Editing a minibinder against a metal/formaldehyde-sensitive repressor

A tyrosine near the C-terminus stood out in the binding site of this target, a metal/formaldehyde-sensitive transcriptional repressor from an Acidobacteriota bacterium. Its ring offered a surface to lean on, and its hydroxyl a partner for hydrogen bonds. All structures here were computed, and every change in binding was a prediction model's score for the interface, never a measurement.

Target sequence: MSHIAGAQKELIARINRIQGQLDGIREAVQEGEECGSLLQQVAACRGAINGLMAEIIEREIRFHVLPADARANSPEAQAANEVVDYVRRYIK

Starting binder, 86 residues: SDELLEKMREVAREEGNEEMARLVDELEAVKDGSQEEKNRVFRKMVKVLGESPDLLVRVMGLIIDAPPPKGREYLLNMGEVIRASQ

Predicted starting complex, target first:
Amino acid sequence: MSHIAGAQKELIARINRIQGQLDGIREAVQEGEECGSLLQQVAACRGAINGLMAEIIEREIRFHVLPADARANSPEAQAANEVVDYVRRYIK
Amino acid sequence: SDELLEKMREVAREEGNEEMARLVDELEAVKDGSQEEKNRVFRKMVKVLGESPDLLVRVMGLIIDAPPPKGREYLLNMGEVIRASQ
Repeated sequence: MSHIAGAQKELIARINRIQGQLDGIREAVQEGEECGSLLQQVAACRGAINGLMAEIIEREIRFHVLPADARANSPEAQAANEVVDYVRRYIK
Repeated sequence: SDELLEKMREVAREEGNEEMARLVDELEAVKDGSQEEKNRVFRKMVKVLGESPDLLVRVMGLIIDAPPPKGREYLLNMGEVIRASQ
């Protein structure tokens, strides 16, 4: 998976943001924040985790499943785009 | 034998999705058939995956991990049937 340093850096940045969201949720629980507000923060964090999952799937498809020399308009790249869009639409 | 199909069947059963398990059997039965026959099954599979996010993620993991010719074939077939349904 970690074949490109830039890809790894971007994934770790997403993880760091999720950690910050979890810290905020912990603080909200400690302060007794209202249920509606707390659930909204949890739902946003869930969305961020789903985004991380979709990003991993996209990168793995592009760098491990597609031919290394696949062109952006190739049938393979177009299929990958359709599958990635589908995953992002249905992972919620 | 087709290791990817066997893994998909196992995942479907672990997730309790009997329809997906049945569709894997259907895909295996038409694996030597026409692309139209395969895509007809893939269309049904994609619909089931859209209804089950956990299954979708697990199946994508199997396709990604599969040996390149088979994983790439499944990716292409999924993309085609998704595109056709829009």

That tyrosine, target Y86, formed hydrogen bonds with the backbone of binder V46 and G50 in helix 3. Binder helices 4 and 5 laid L56, V57, M60, I64, L75, M78 and I82 across a greasy target surface that included M53, I57, I61, V83 and V87. Binder R72 added a hydrogen bond to the backbone of target V65. All edits were made in the binder.

Design 1. E26Q was predicted to be neutral, so the starting design remained the running best. This helix 2 position made no lasting contact with the target as either glutamate or glutamine, which probably explains why removing its charge mattered little.

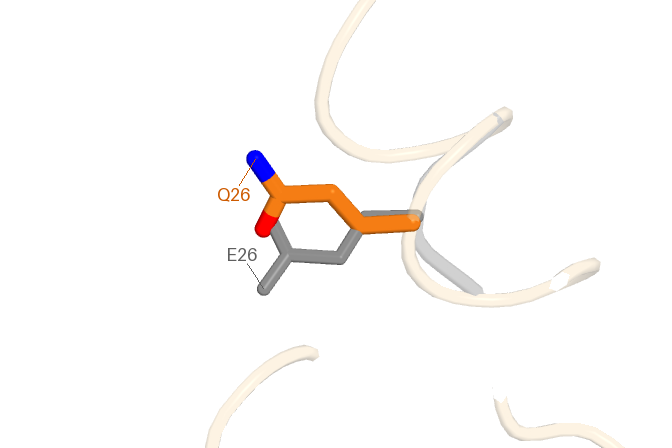
E26Q, with no target residue near enough to draw; close-ups show the old side chain in gray, the new one in orange and target residues in blue. Here and below, any dashes link polar atoms that lie close in one sampled model; the text goes by what most predictions agree on, which may be fewer bonds.

Design 2. K70L raised predicted affinity and was carried forward. Neither lysine nor leucine at this helix 5 position held a contact with the target, although binder L75 now also rested against target A79. Any benefit was presumably indirect, perhaps through how the helix settled.

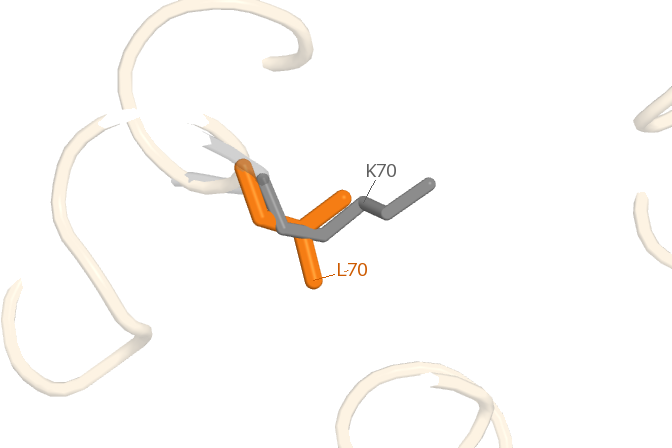
K70L, with no target residue within drawing range.

Design 3. A66S with L75P was predicted to be strongly deleterious, and the model could no longer place the binder reliably. Binder A66, in a loop, had only grazed target H64, whereas L75 in helix 5 had nestled among target I61, A79, A80 and V83. Proline disrupts helices and cannot match leucine's reach, making it the likelier cause, though the edits were not separated.

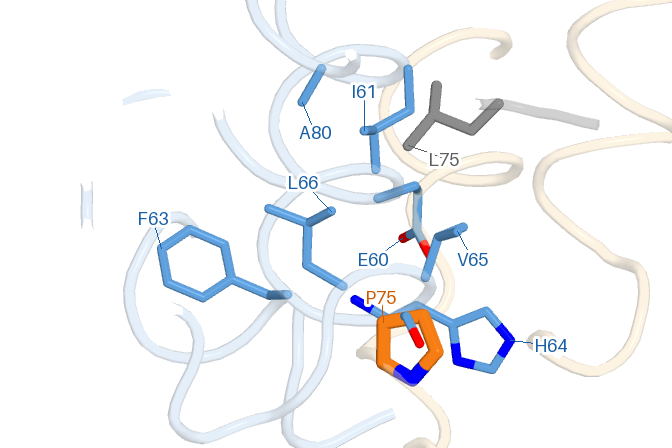
L75P overlaid on the earlier design's pose, near target I61, H64, V65 and A80.

Design 4. L56R with L75F gave much lower predicted affinity and an uncertain binding mode. Binder L56, in helix 4, had lain against target Y86 and V87, a nonpolar setting ill suited to arginine's charge. Phenylalanine kept position 75 hydrophobic, but its rigid ring may have fitted poorly. Either edit could have been responsible.

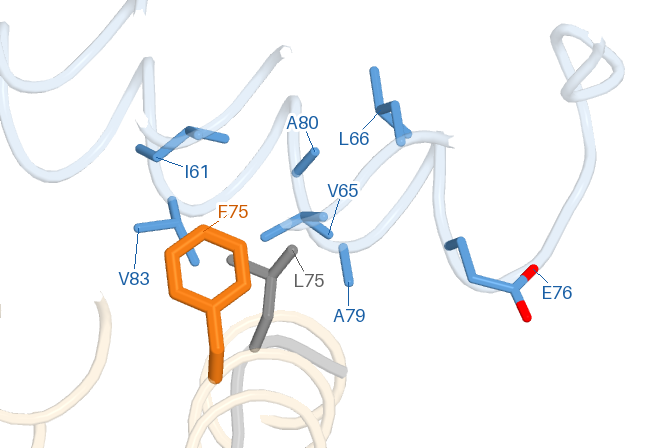
L75F amid target I61, V65, A79, A80 and V83.

Design 5. P53Y with M60K was far inferior by the score, with no trustworthy arrangement of the two chains. Both positions lay in helix 4. Binder P53 had brushed target Y90 and I91, while M60 had reached into target I57, I61, V83 and V87. Burying a lysine charge there would probably be costly, though the bulky tyrosine may also have interfered.

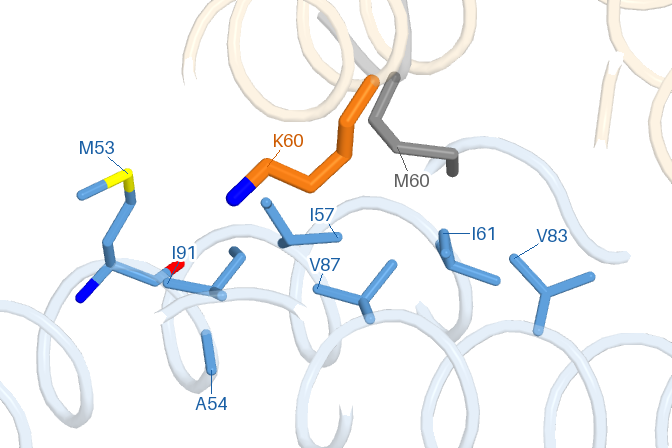
M60K superimposed on the earlier design's pose, facing target I57, I61, V83 and V87.

Design 6. L56Y with M78Q lowered predicted affinity sharply. The edited binder residues kept their partners: Y56 still met target Y86 and V87, and Q78 in helix 5 still met target V83. However, binder M60 lost touch with target I57 and V87. The larger ring may have propped the helices apart, or the polar amide may have suited valine poorly. Keeping the same neighbours did not guarantee the same fit.

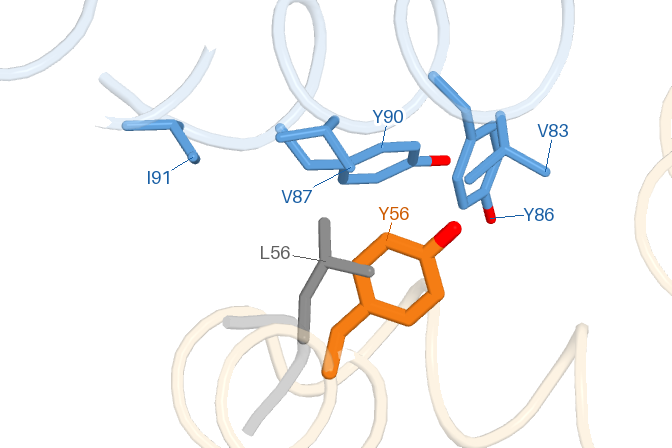
L56Y beside target V83, Y86, V87, Y90 and I91.

Design 7. L75R with L76E was predicted to be highly deleterious, leaving the binder's placement in doubt. Binder L75 had occupied its hydrophobic hollow, and L76 had leaned on target P75 and E76. The edits plausibly forced one charge into a greasy spot and set another beside a target glutamate that would repel it.

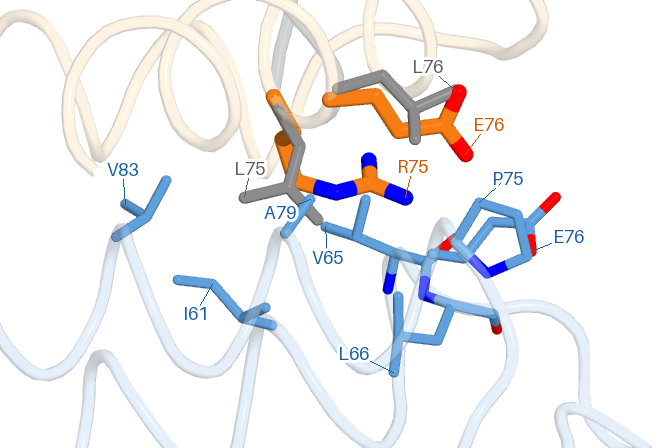
L75R and L76E laid onto the earlier design's pose, near target I61, V65, P75, E76 and V83.

Design 8. A66E with Q86R scored far below the running best. The binder's terminal residue, which had skimmed target R89 as glutamine, formed a salt bridge to target E82 as arginine, while binder E66 lost alanine's faint contact with target H64. Binder L56, M60 and R72 also parted from target V87, I57 and P67, respectively. An exposed salt bridge apparently could not offset the looser packing.

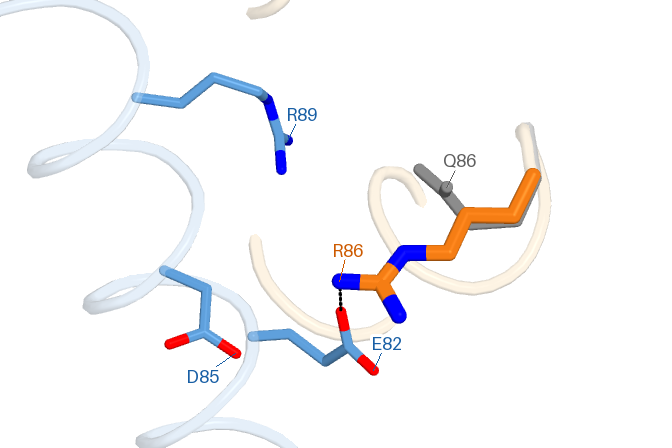
Q86R with target E82, D85 and R89.

Design 9. M60H alone made predicted affinity much lower, and no dependable complex emerged. Methionine's flexible, nonpolar chain had fitted among target I57, I61, V83 and V87. Histidine's polar ring would probably lack hydrogen-bond partners there. As a single edit, it showed that position 60 could undo the modelled interface by itself.

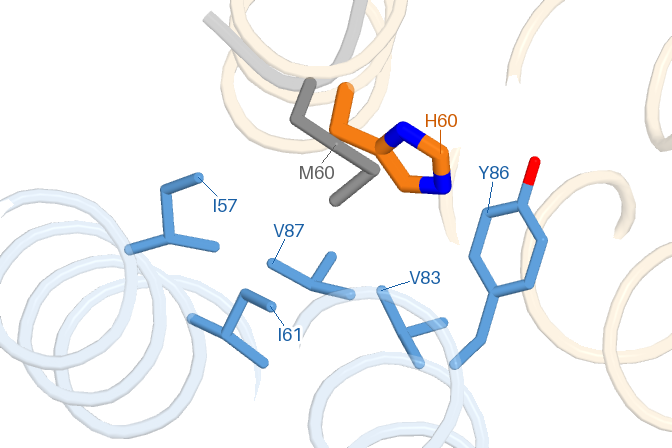
M60H opposite target I57, I61, V83 and V87.

Design 10. I64E with R72D was markedly inferior by the score, and the docking became unreliable. Binder I64, in helix 4, had contacted target I57, E60, I61 and V65, with a backbone hydrogen bond to H64. Binder R72, in helix 5, had bonded to the backbone of target V65 and touched P67 and E76. The new acids likely sacrificed both packing and arginine's hydrogen bond while bringing negative charge near target glutamates.

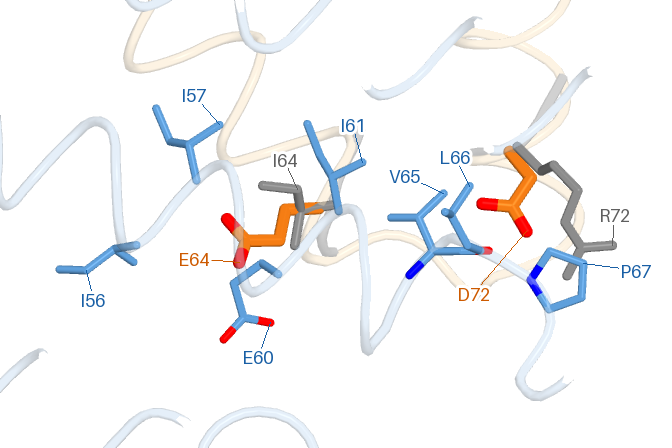
I64E and R72D placed on the earlier design's pose, near target I57, E60, I61, V65 and P67.

Design 11. L49I with M60A was predicted to be beneficial and became the running best. In helix 3, binder I49 pressed against target Y86, which leucine had only grazed. Binder A60 retained just target I57 of methionine's partners. Binder L56 gained target Y90 and I63 gained target V65, while V57, I64 and I82 lost target I91, I61 and E82, respectively. The helices seemed to reseat, and neither edit could claim sole credit. Given the lysine and histidine results, position 60 appeared to need nonpolar character more than size.

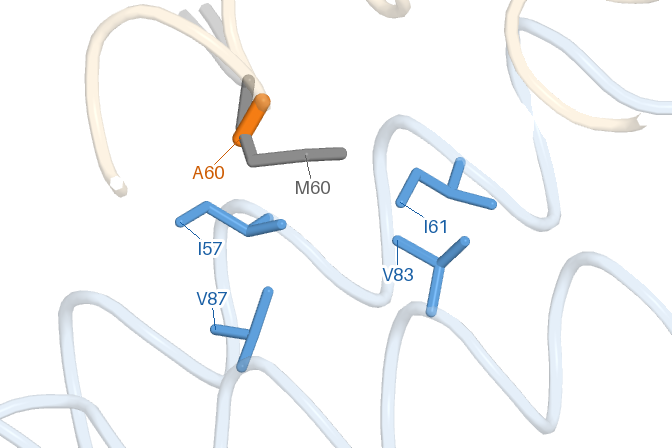
M60A across from target I57, I61, V83 and V87.

Design 12. V57T left predicted affinity essentially unchanged and was not kept. In helix 4, binder valine had sat against target M53, which the similarly shaped but more polar threonine touched only lightly. Binder M78 meanwhile picked up target Y86, perhaps compensating.

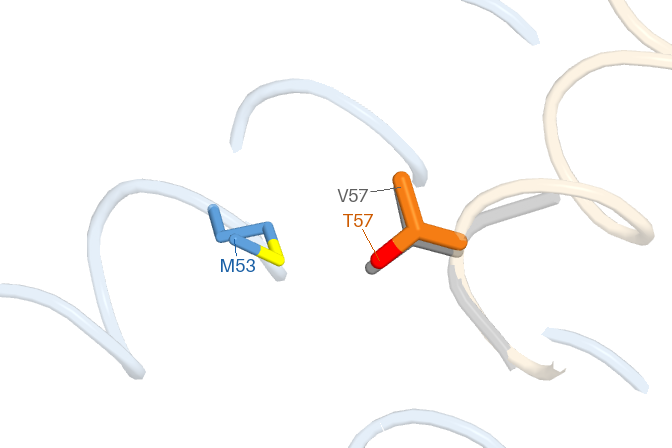
V57T next to target M53.

Design 13. E73Q with G79A was superior by the score, and both helix 5 edits were carried forward. Binder position 73 stayed clear of the target. Glycine at binder position 79 had hovered near target A79, E82 and V83, and the new methyl group settled onto target A79. Binder M78 gained target Y86, while L76 lost target E76. Alanine may have filled a small gap and steadied the helix, though removing the charge at 73 could also have helped.

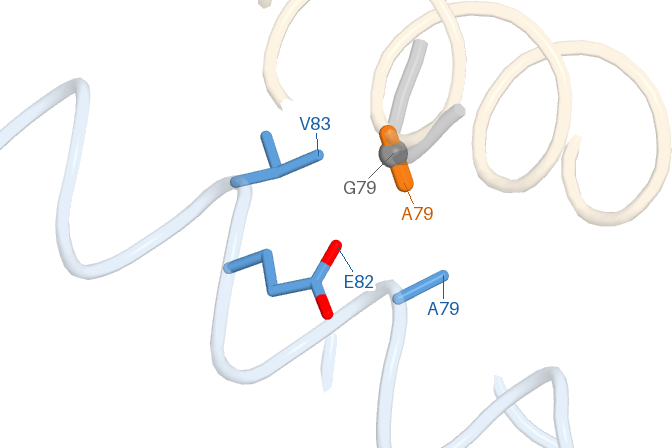
G79A near target A79, E82 and V83.

Design 14. L4I with V57T was predicted to be neutral, leaving the running best in place. Binder position 4, in helix 1, lay away from the interface. Binder T57 again weakened the contact with target M53 without evident cost, suggesting that this contact contributed little.

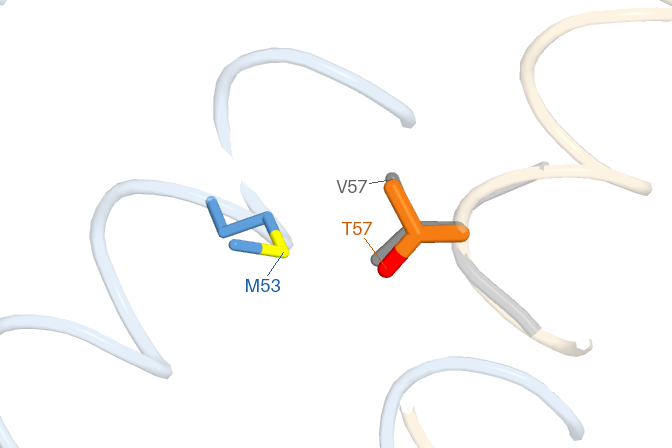
V57T alongside target M53.

Design 15. Q35D with N77S made no appreciable difference to the score and was set aside. Neither binder position, in helices 3 and 5 respectively, engaged the target before or after, consistent with tolerance for polar swaps outside the interface.

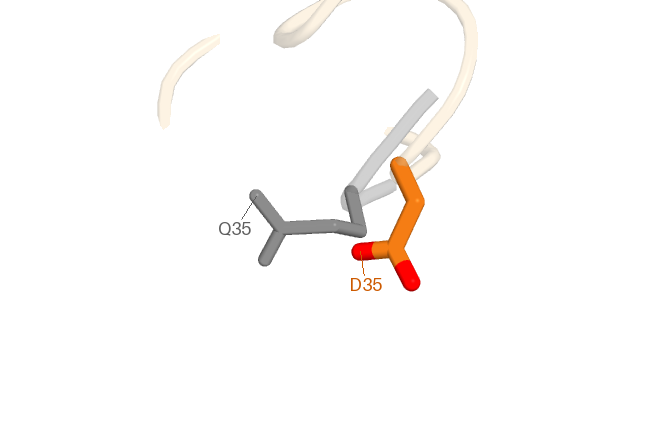
Q35D, with no target residue close enough to show.

Design 16. L75G with A79Q was predicted to be severely deleterious and was discarded. Binder L75 had filled the space among target I61, A79, A80 and V83, but glycine merely skimmed V65, A79 and V83. Binder Q79 kept target A79 and gained contact with E82, including a hydrogen bond. Yet binder A60 lost target I57, and I63 and R72 lost their packing and hydrogen bond, respectively, with target V65. The emptied hollow probably outweighed the new bond, although glutamine's bulk may also have shifted the helix.

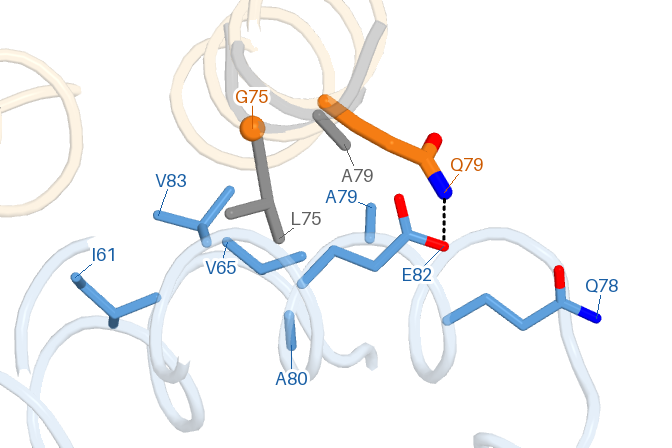
L75G and A79Q among target I61, V65, A79, A80, E82 and V83.

Design 13 was the overall best, carrying L49I, M60A, K70L, E73Q and G79A. It was far superior to the start by the score, and its interface was predicted with confidence.

Final sequence: SDELLEKMREVAREEGNEEMARLVDELEAVKDGSQEEKNRVFRKMVKVIGESPDLLVRVAGLIIDAPPPLGRQYLLNMAEVIRASQ

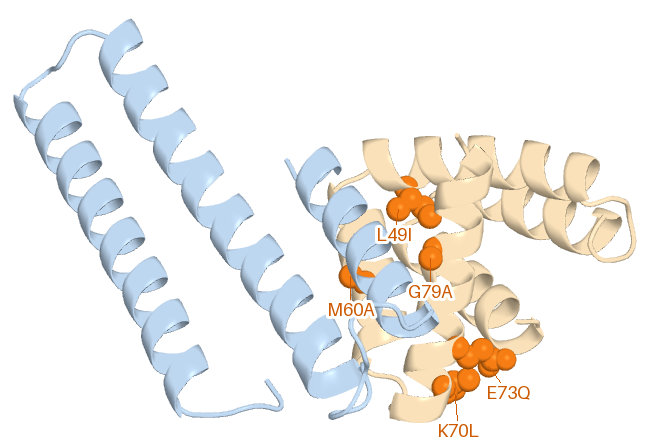
The final complex, with the target in pale blue, the binder in pale orange and side chains that differ from the start as orange spheres.

The predictions favored a close, nonpolar fit along the target's hydrophobic helical surface. Leucine was preferred at binder 75, against target I61, A79, A80 and V83, and at binder 56, against target Y86, V87, Y90 and I91. Every replacement at either position fared badly, although always alongside a second edit. Binder 60 suited a nonpolar residue, and alanine sufficed there in the company of I49. Alanine also suited binder 79, while binder 57 accepted valine or threonine.

In the best model, binder V46, I49, L56, M78 and I82 surrounded target Y86, with backbone hydrogen bonds from V46 and G50. Binder I63 and I64 covered target V65 and I57, respectively, R72 bonded to the backbone of target V65, and R83 paired with target E82. The predictions argued against charged or polar groups in the hydrophobic centre, larger rings in place of the leucines, proline or glycine at binder 75, acids near target E60 and E76, and new polar bonds to target E82 gained at the expense of packing.